The target was a DUF4307 domain-containing protein from Actinomycetes.

Target sequence: MPAENDQFDFNDRYGITPARGWVKYAAGFAIVGGAWLLWAGLHQANPALRYELISFSNEDPRNPEIRFLVQRADGTQEVQCTLVARDYEKNVVGQIDITIAAGKSYLEPRYIVPTRADAVNVGISRCRTLP

Starting minibinder sequence: SDEINREVDREHKKYVKIMRKIMEKIKKLVRKILRKIVKLLFGSKAFVKLAKLMEKQFNIQLEQMYWKMMNELRQELQDIISKRRKEANQ

A model of the two together, with the target as the first chain:
Amino acid sequence: MPAENDQFDFNDRYGITPARGWVKYAAGFAIVGGAWLLWAGLHQANPALRYELISFSNEDPRNPEIRFLVQRADGTQEVQCTLVARDYEKNVVGQIDITIAAGKSYLEPRYIVPTRADAVNVGISRCRTLP
Amino acid sequence: SDEINREVDREHKKYVKIMRKIMEKIKKLVRKILRKIVKLLFGSKAFVKLAKLMEKQFNIQLEQMYWKMMNELRQELQDIISKRRKEANQ
């Protein structure tokens, strides 16, 4: 039945396809694409919240300093970041939450994370936008 | 801590280069797939617009995942390198 392949090619090119065949593929694409876009909107996927560790300083192991960047799509949302200092055994020895007020879309803030014991490392646990 | 920061930067740069190439290939593949799907649906104006929105949203999510992964990698590298240097100093 080689004529079937020719009929599929013809139908795909001219838009004179049987309405049932074309409509189910169109509906499927629209439903799947639409559902995914709705899911993305409902989850408030932060389209441009970016944060990255730049450097750290442990000149004072009880007061390590962290420098990082924050980039957001616009400045209308506050950003909350959790900064964590850890010792050699990966125990958390200091933790602070900081809030970056609405304003600039690109920042390179610096914070000191006070600790209860000597820290080997300090980093960013996570950042998130606040509603 | 300048030596630690420089060593972390050097190692992280290697992974950034590789992952950027992979991400650009993925973005190109998704664009090709969406263009083929729109052609199969006879390129109607509504489906072209839907496909463009889907591509934009996919690229946003891919970039967010990339930055999250690379930031986690940088922090792990910092942890490993800091520990190694503390051991060397006793």

All structures and outcomes described here were predicted by computation rather than measured, and real binding may differ.

The first variant combined N5L and N71V in the starting binder, which served as the initial template, and its predicted binding was much weaker. Binder Asn5 had hydrogen-bonded to the backbone of target Phe56 while resting against Ser55, and binder Asn71 had bonded to the backbone of target Leu53 beside Tyr51. The variant could not be placed reliably on the target. Leucine and valine side chains cannot form such hydrogen bonds, which may explain the loss, although the share of each replacement was unknown.

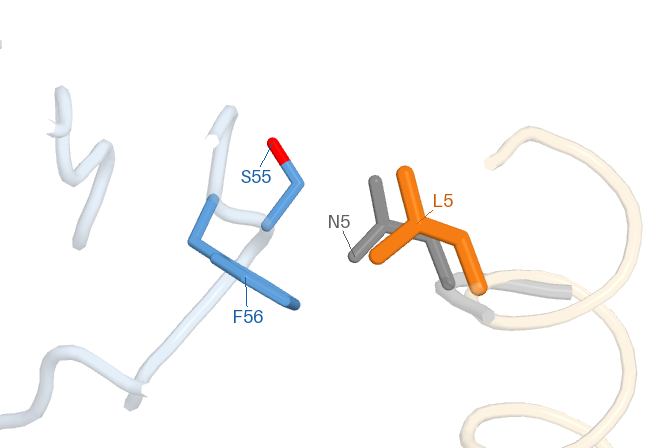
N5L, with the variant laid onto the template's pose, showing the old side chain in gray, the new one in orange and target Ser55 and Phe56 in blue. Only one of the repeated predictions is pictured each time, with dashes for its possible hydrogen bonds; the text goes by what most predictions agree on, which may be fewer bonds.

The replacement F58G was expected to hurt binding. In the binder's second helix, Phe58 had lain against Trp36 of the target helix, and with glycine there the model found no dependable arrangement of the complex. Glycine both removes the aromatic ring and tends to destabilize helices, and either effect could have contributed.

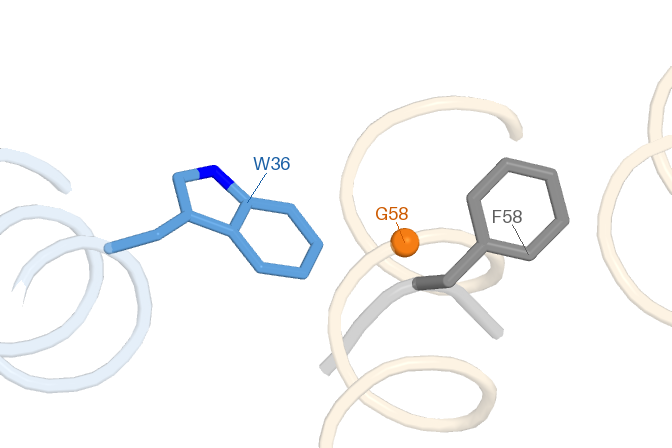
F58G in the binder, shown with target Trp36.

With W67Y, further along the second helix, predicted binding became much stronger. Binder Trp67 had contacted target Arg50, whereas tyrosine lay along Arg50, Tyr51 and Glu52 of the same strand. Binder Asn71 also gained a hydrogen bond to the backbone of target Tyr51, and the backbone of binder Gln75 bonded to target Asn121, although hydrogen bonds near both ends of the binder were lost. The smaller ring probably let the helix settle better against the strand. This variant became the template.

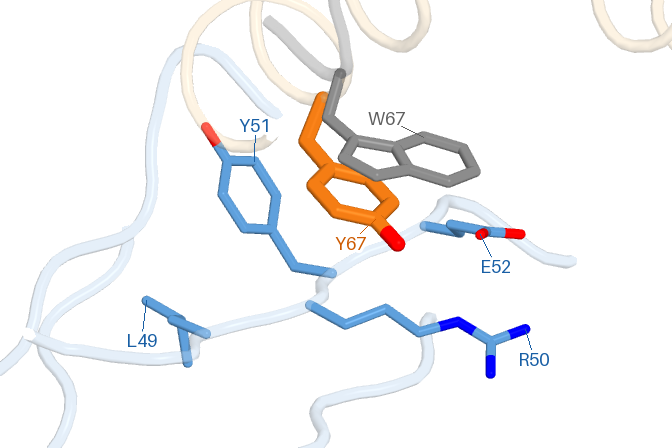
W67Y beside target Leu49, Arg50, Tyr51 and Glu52.

Predicted binding was much weaker after R74K. Arg74, in the binder's second helix, had leaned on target Leu53 and hydrogen-bonded to the backbone of Ile54. Lysine kept the charge and these interactions, and even added a bond to the backbone of target Leu53, so the local contacts did not explain the result. Elsewhere, binder Asn71 no longer nestled against target Tyr51, and binder Gln78 lost its hydrogen bond to target Asn121, which suggested a less favorable seating of the helix.

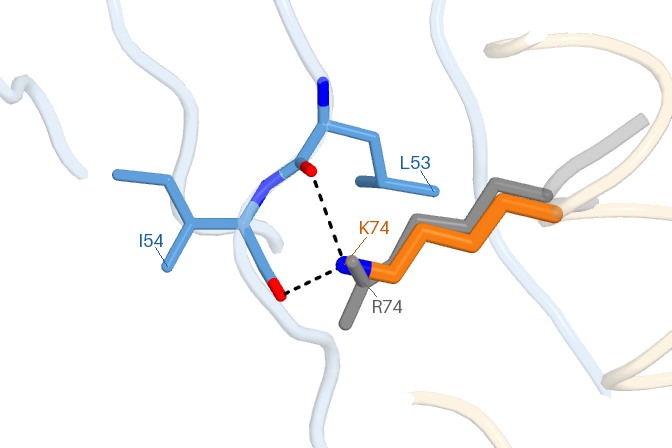
R74K with target Leu53 and Ile54.

The variant carrying D79F had weaker predicted binding than the template. From the second helix, binder Asp79 had only grazed target Tyr88, Lys90, Val120 and Asn121. Phenylalanine made closer contact with target Lys90 and Val120, but the neighboring binder Gln78 lost its hydrogen bonds to target Asn121 and the backbone of Val122. The added nonpolar contact apparently did not make up for disturbing those bonds, or for removing a negative charge near a target lysine.

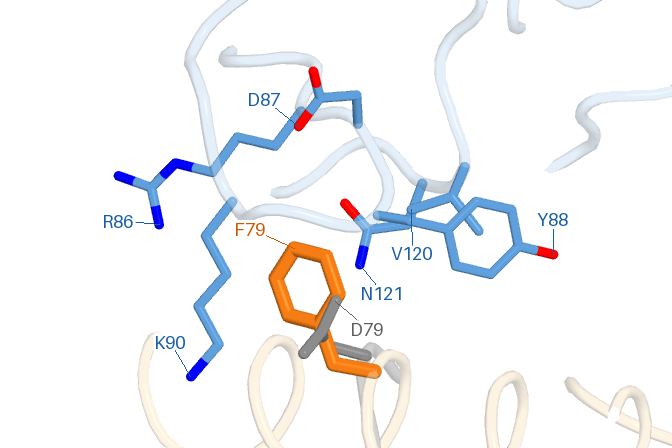
D79F among target Arg86, Asp87, Tyr88, Lys90, Val120 and Asn121.

Made together in the second helix, M54Q and Y67I were expected to hurt binding greatly. Binder Met54 had spanned Phe29, Gly33, Trp36 and Leu37 on the target helix, and the more polar glutamine retained only Phe29 and Gly33. At binder position 67, isoleucine still met target Arg50 and Tyr51 but no longer reached Glu52. Each replacement thus covered less of the target, a plausible cause of the decline, but their effects could not be separated.

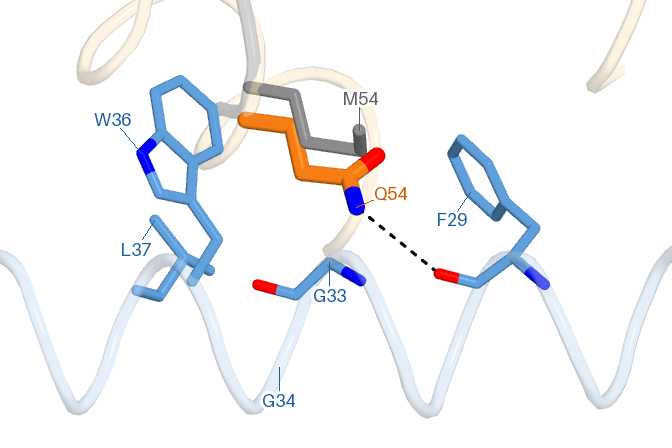
M54Q with target Phe29, Gly33, Gly34, Trp36 and Leu37.

In the first helix, I37A left predicted binding essentially unchanged, and the template was kept. Binder Ile37 had rested on target Phe29, which the shorter alanine scarcely reached. That ring had also been surrounded by binder Leu34, Leu41, Phe47, Leu50 and Met54 in the starting complex, so these neighbors may have made the isoleucine contact dispensable.

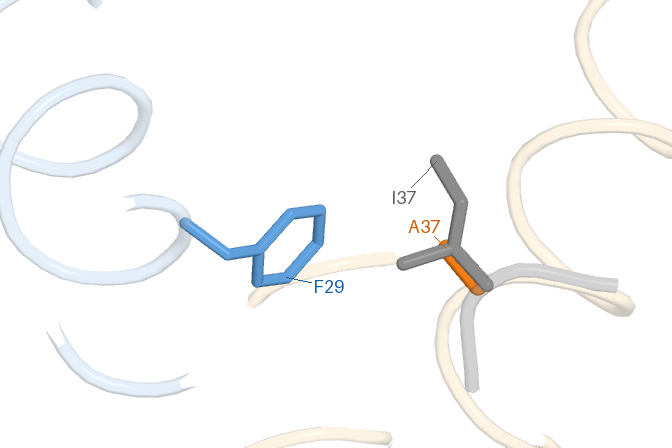
I37A in the binder, shown with target Phe29.

The replacement Q75E made predicted binding far weaker. Gln75, in the binder's second helix, had fitted against target Asn121, Val122 and Gly123 and hydrogen-bonded to the backbone of Val84. No trustworthy model of the complex emerged with glutamate. The two side chains have nearly the same shape, but glutamate is charged and lacks the amide's hydrogen-bond donor, so this closely fitted site probably required a neutral group able to pair with the target backbone.

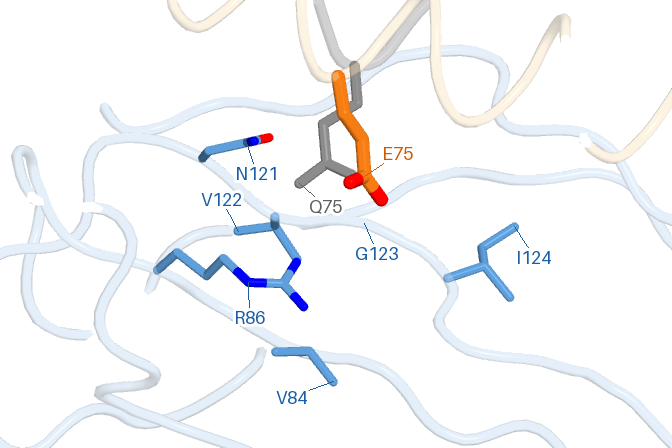
Q75E with target Val84, Arg86 and the stretch from Asn121 to Ile124.

Near the binder's amino terminus, D2Y was expected neither to help nor to hurt, and it was not carried forward. Neither aspartate nor tyrosine held a consistent contact with the target. Some distant interactions were exchanged, with binder Gln75 gaining a hydrogen bond to the backbone of target Ile124 and binder Asn71 losing its bond to that of target Leu53, but these shifts had no evident net effect.

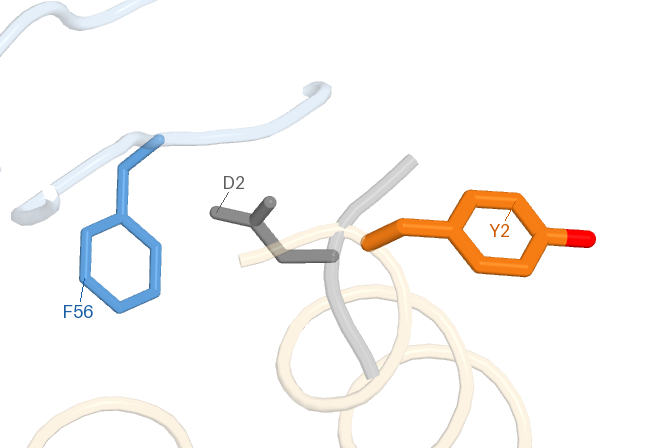
D2Y in the binder, shown with target Phe56.

Much weaker binding was predicted for Q78Y. Binder Gln78 had extended from the second helix to touch target Leu53 and Phe56 while hydrogen-bonding to Asn121 and the backbone of Val122. With tyrosine, the binder's position on the target became uncertain. A large, rigid ring was probably unable to fit between these strands and reproduce the bonds of the slender amide.

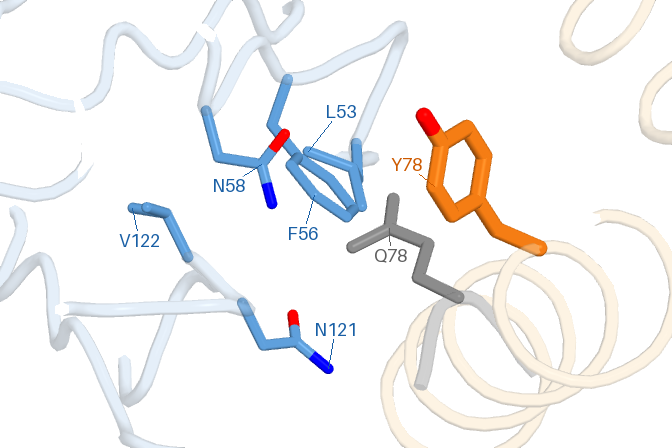
Q78Y among target Leu53, Phe56, Asn58, Asn121 and Val122.

A variant pairing I60L with K68Y, both in the second helix, had stronger predicted binding. Binder Ile60 had only brushed target Asn46, whereas leucine settled against Ala48 in the target's loop. Binder Lys68 had made glancing contact with target Tyr51 and Ser125, whereas tyrosine lay against Ser125 and Arg126. An aromatic ring offers a broad face to an arginine and avoids the repulsion a lysine could meet there, although this variant alone could not apportion the gain. Both replacements entered the template.

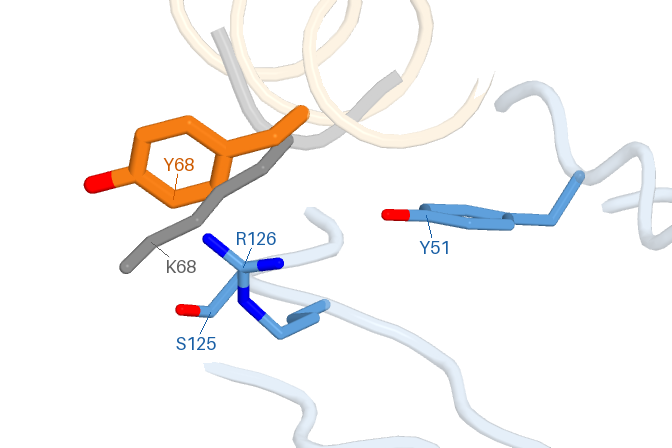
K68Y beside target Tyr51, Ser125 and Arg126.

The reversal Y68K, made with Leu60 left in place, weakened predicted binding. The restored binder lysine found no lasting partner, and the tyrosine's contacts with target Ser125 and Arg126 disappeared. This comparison isolated Tyr68 as a contributor to the preceding gain, while leaving open whether Leu60 had added anything. The template retained both.

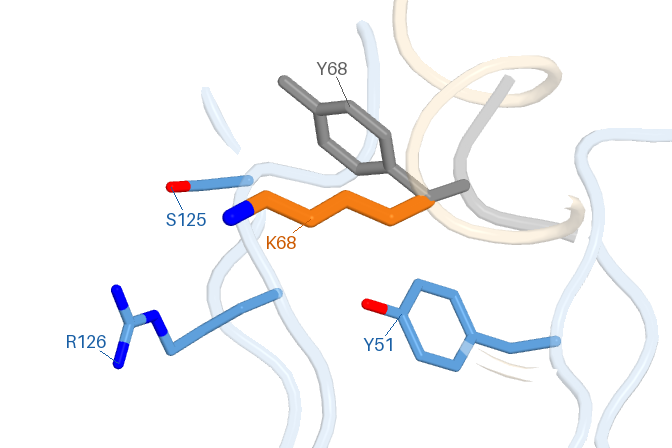
Y68K beside target Tyr51, Ser125 and Arg126.

With F42K, in the loop between the binder's helices, predicted binding stayed about the same. Binder Phe42 had touched target Trp22, and lysine did so too, perhaps because its long aliphatic stem can lie along an indole ring. An aromatic side chain did not appear necessary here, but the replacement offered no advantage and was not adopted.

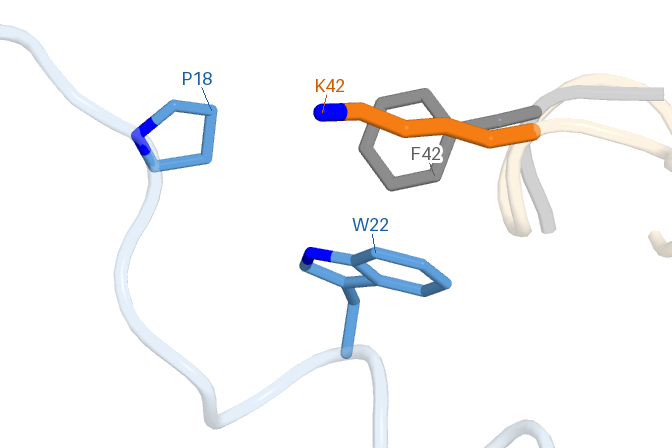
F42K with target Pro18 and Trp22.

Toward the end of the second helix, S82I was expected to help binding. Binder Ser82 had hardly reached target Phe56, whereas isoleucine fitted against Phe56, Val120 and Asn121. Binder Asn5, Asp79 and Lys86 also gained contact with target Phe56, Lys90 and Tyr88, respectively, although binder Arg74 and Lys83 lost hydrogen bonds to the target backbone. The branched hydrophobic side chain probably filled a largely nonpolar space that serine had left open. This variant became the template.

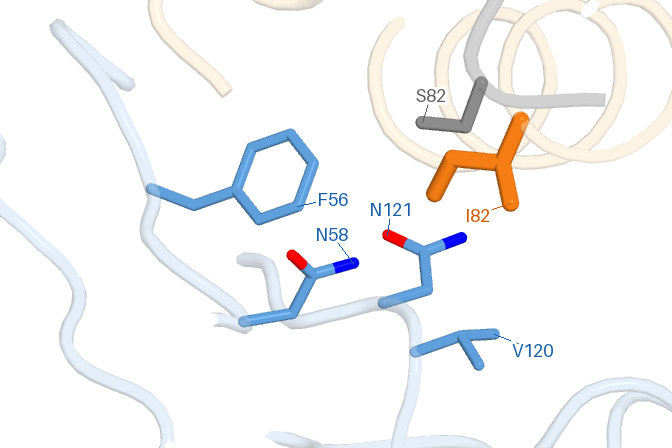
S82I among target Phe56, Asn58, Val120 and Asn121.

The loop replacement F42G made no appreciable difference to predicted binding, and the template stayed as it was. Glycine gave up the contact between binder Phe42 and target Trp22, while binder Arg74 regained its hydrogen bond to the backbone of target Ile54. Taken with the lysine variant, this suggested that the side chain at binder position 42 contributed little.

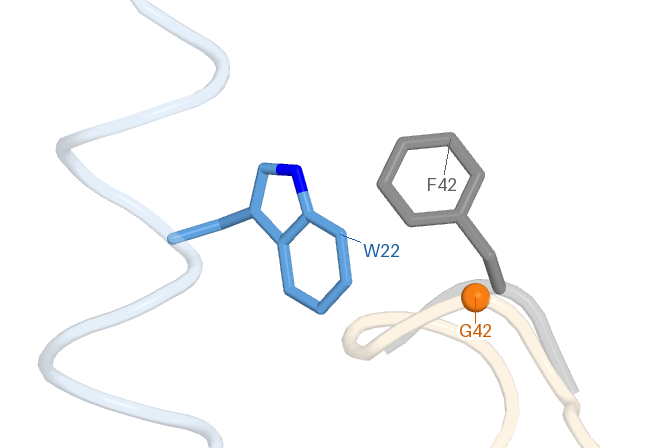
F42G in the binder, shown with target Trp22.

For D79S, predicted binding was weaker. In this template, binder Asp79 lay against target Lys90 and formed a salt bridge with it. Serine hydrogen-bonded to target Asn121 instead, while binder Gln78 lost its own bond to that residue and binder Lys83 and Lys86 lost contact with target Tyr88. New polar interactions with target Arg86 evidently did not compensate. Both serine and phenylalanine at binder position 79 had removed the negative charge and disturbed Gln78, so aspartate may have suited the site by complementing the target lysine while leaving the adjacent hydrogen bonds intact.

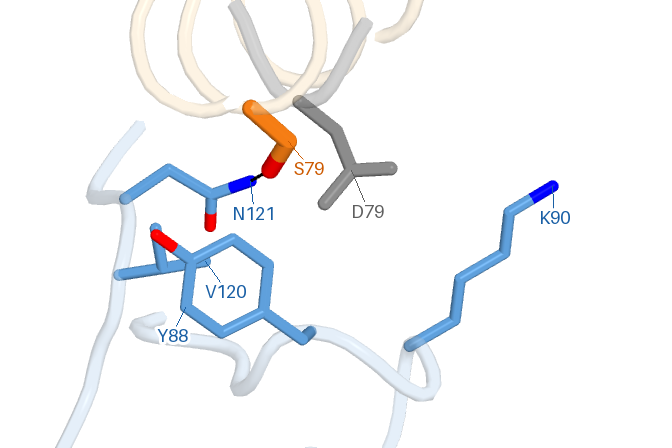
D79S with target Tyr88, Lys90, Val120 and Asn121.

The best design of the series carried I60L, W67Y, K68Y and S82I. Its predicted binding was much stronger than that of the starting design, and its interface was modelled with confidence.

Final minibinder sequence: SDEINREVDREHKKYVKIMRKIMEKIKKLVRKILRKIVKLLFGSKAFVKLAKLMEKQFNLQLEQMYYYMMNELRQELQDIIIKRRKEANQ

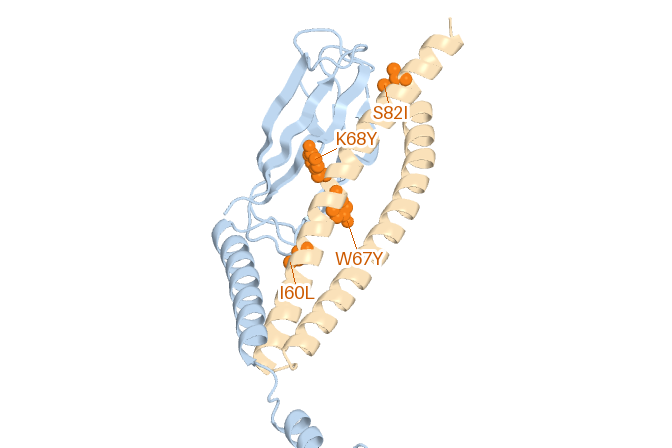
The whole final complex, with the target in pale blue, the binder in pale orange and the side chains that differ from the start as orange spheres.

Overall, the predictions favored a binder that met the target helix with nonpolar side chains and the target strands with a mixture of amides, aromatic rings and hydrophobic bulk. Binder Leu34, Leu41, Phe47, Leu50, Met54 and Phe58 covered the helical face around target Phe29 and Trp36, although of these only Phe58 was tested alone. Along the strands, the preferred binder residues were tyrosine at position 67 against target Arg50 to Glu52, tyrosine at 68 against target Ser125 and Arg126, and isoleucine at 82 against target Phe56 and Val120. Between them, the predictions favored glutamines at binder positions 75 and 78 for hydrogen bonding to the target backbone, arginine over lysine at 74, and aspartate at 79 beside target Lys90. Binder Asn5 and Asn71, also bonded to the backbone, were supported only as a pair.

The changes to avoid, according to the same predictions, were exchanging these amides for charged, bulky or purely nonpolar groups, removing the ring at binder position 58 or the charge at 79, and making M54Q and Y67I together. Even chemically conservative replacements were costly at binder positions 74 and 75, whereas positions 2, 37 and 42 tolerated the replacements tried and gained nothing from them.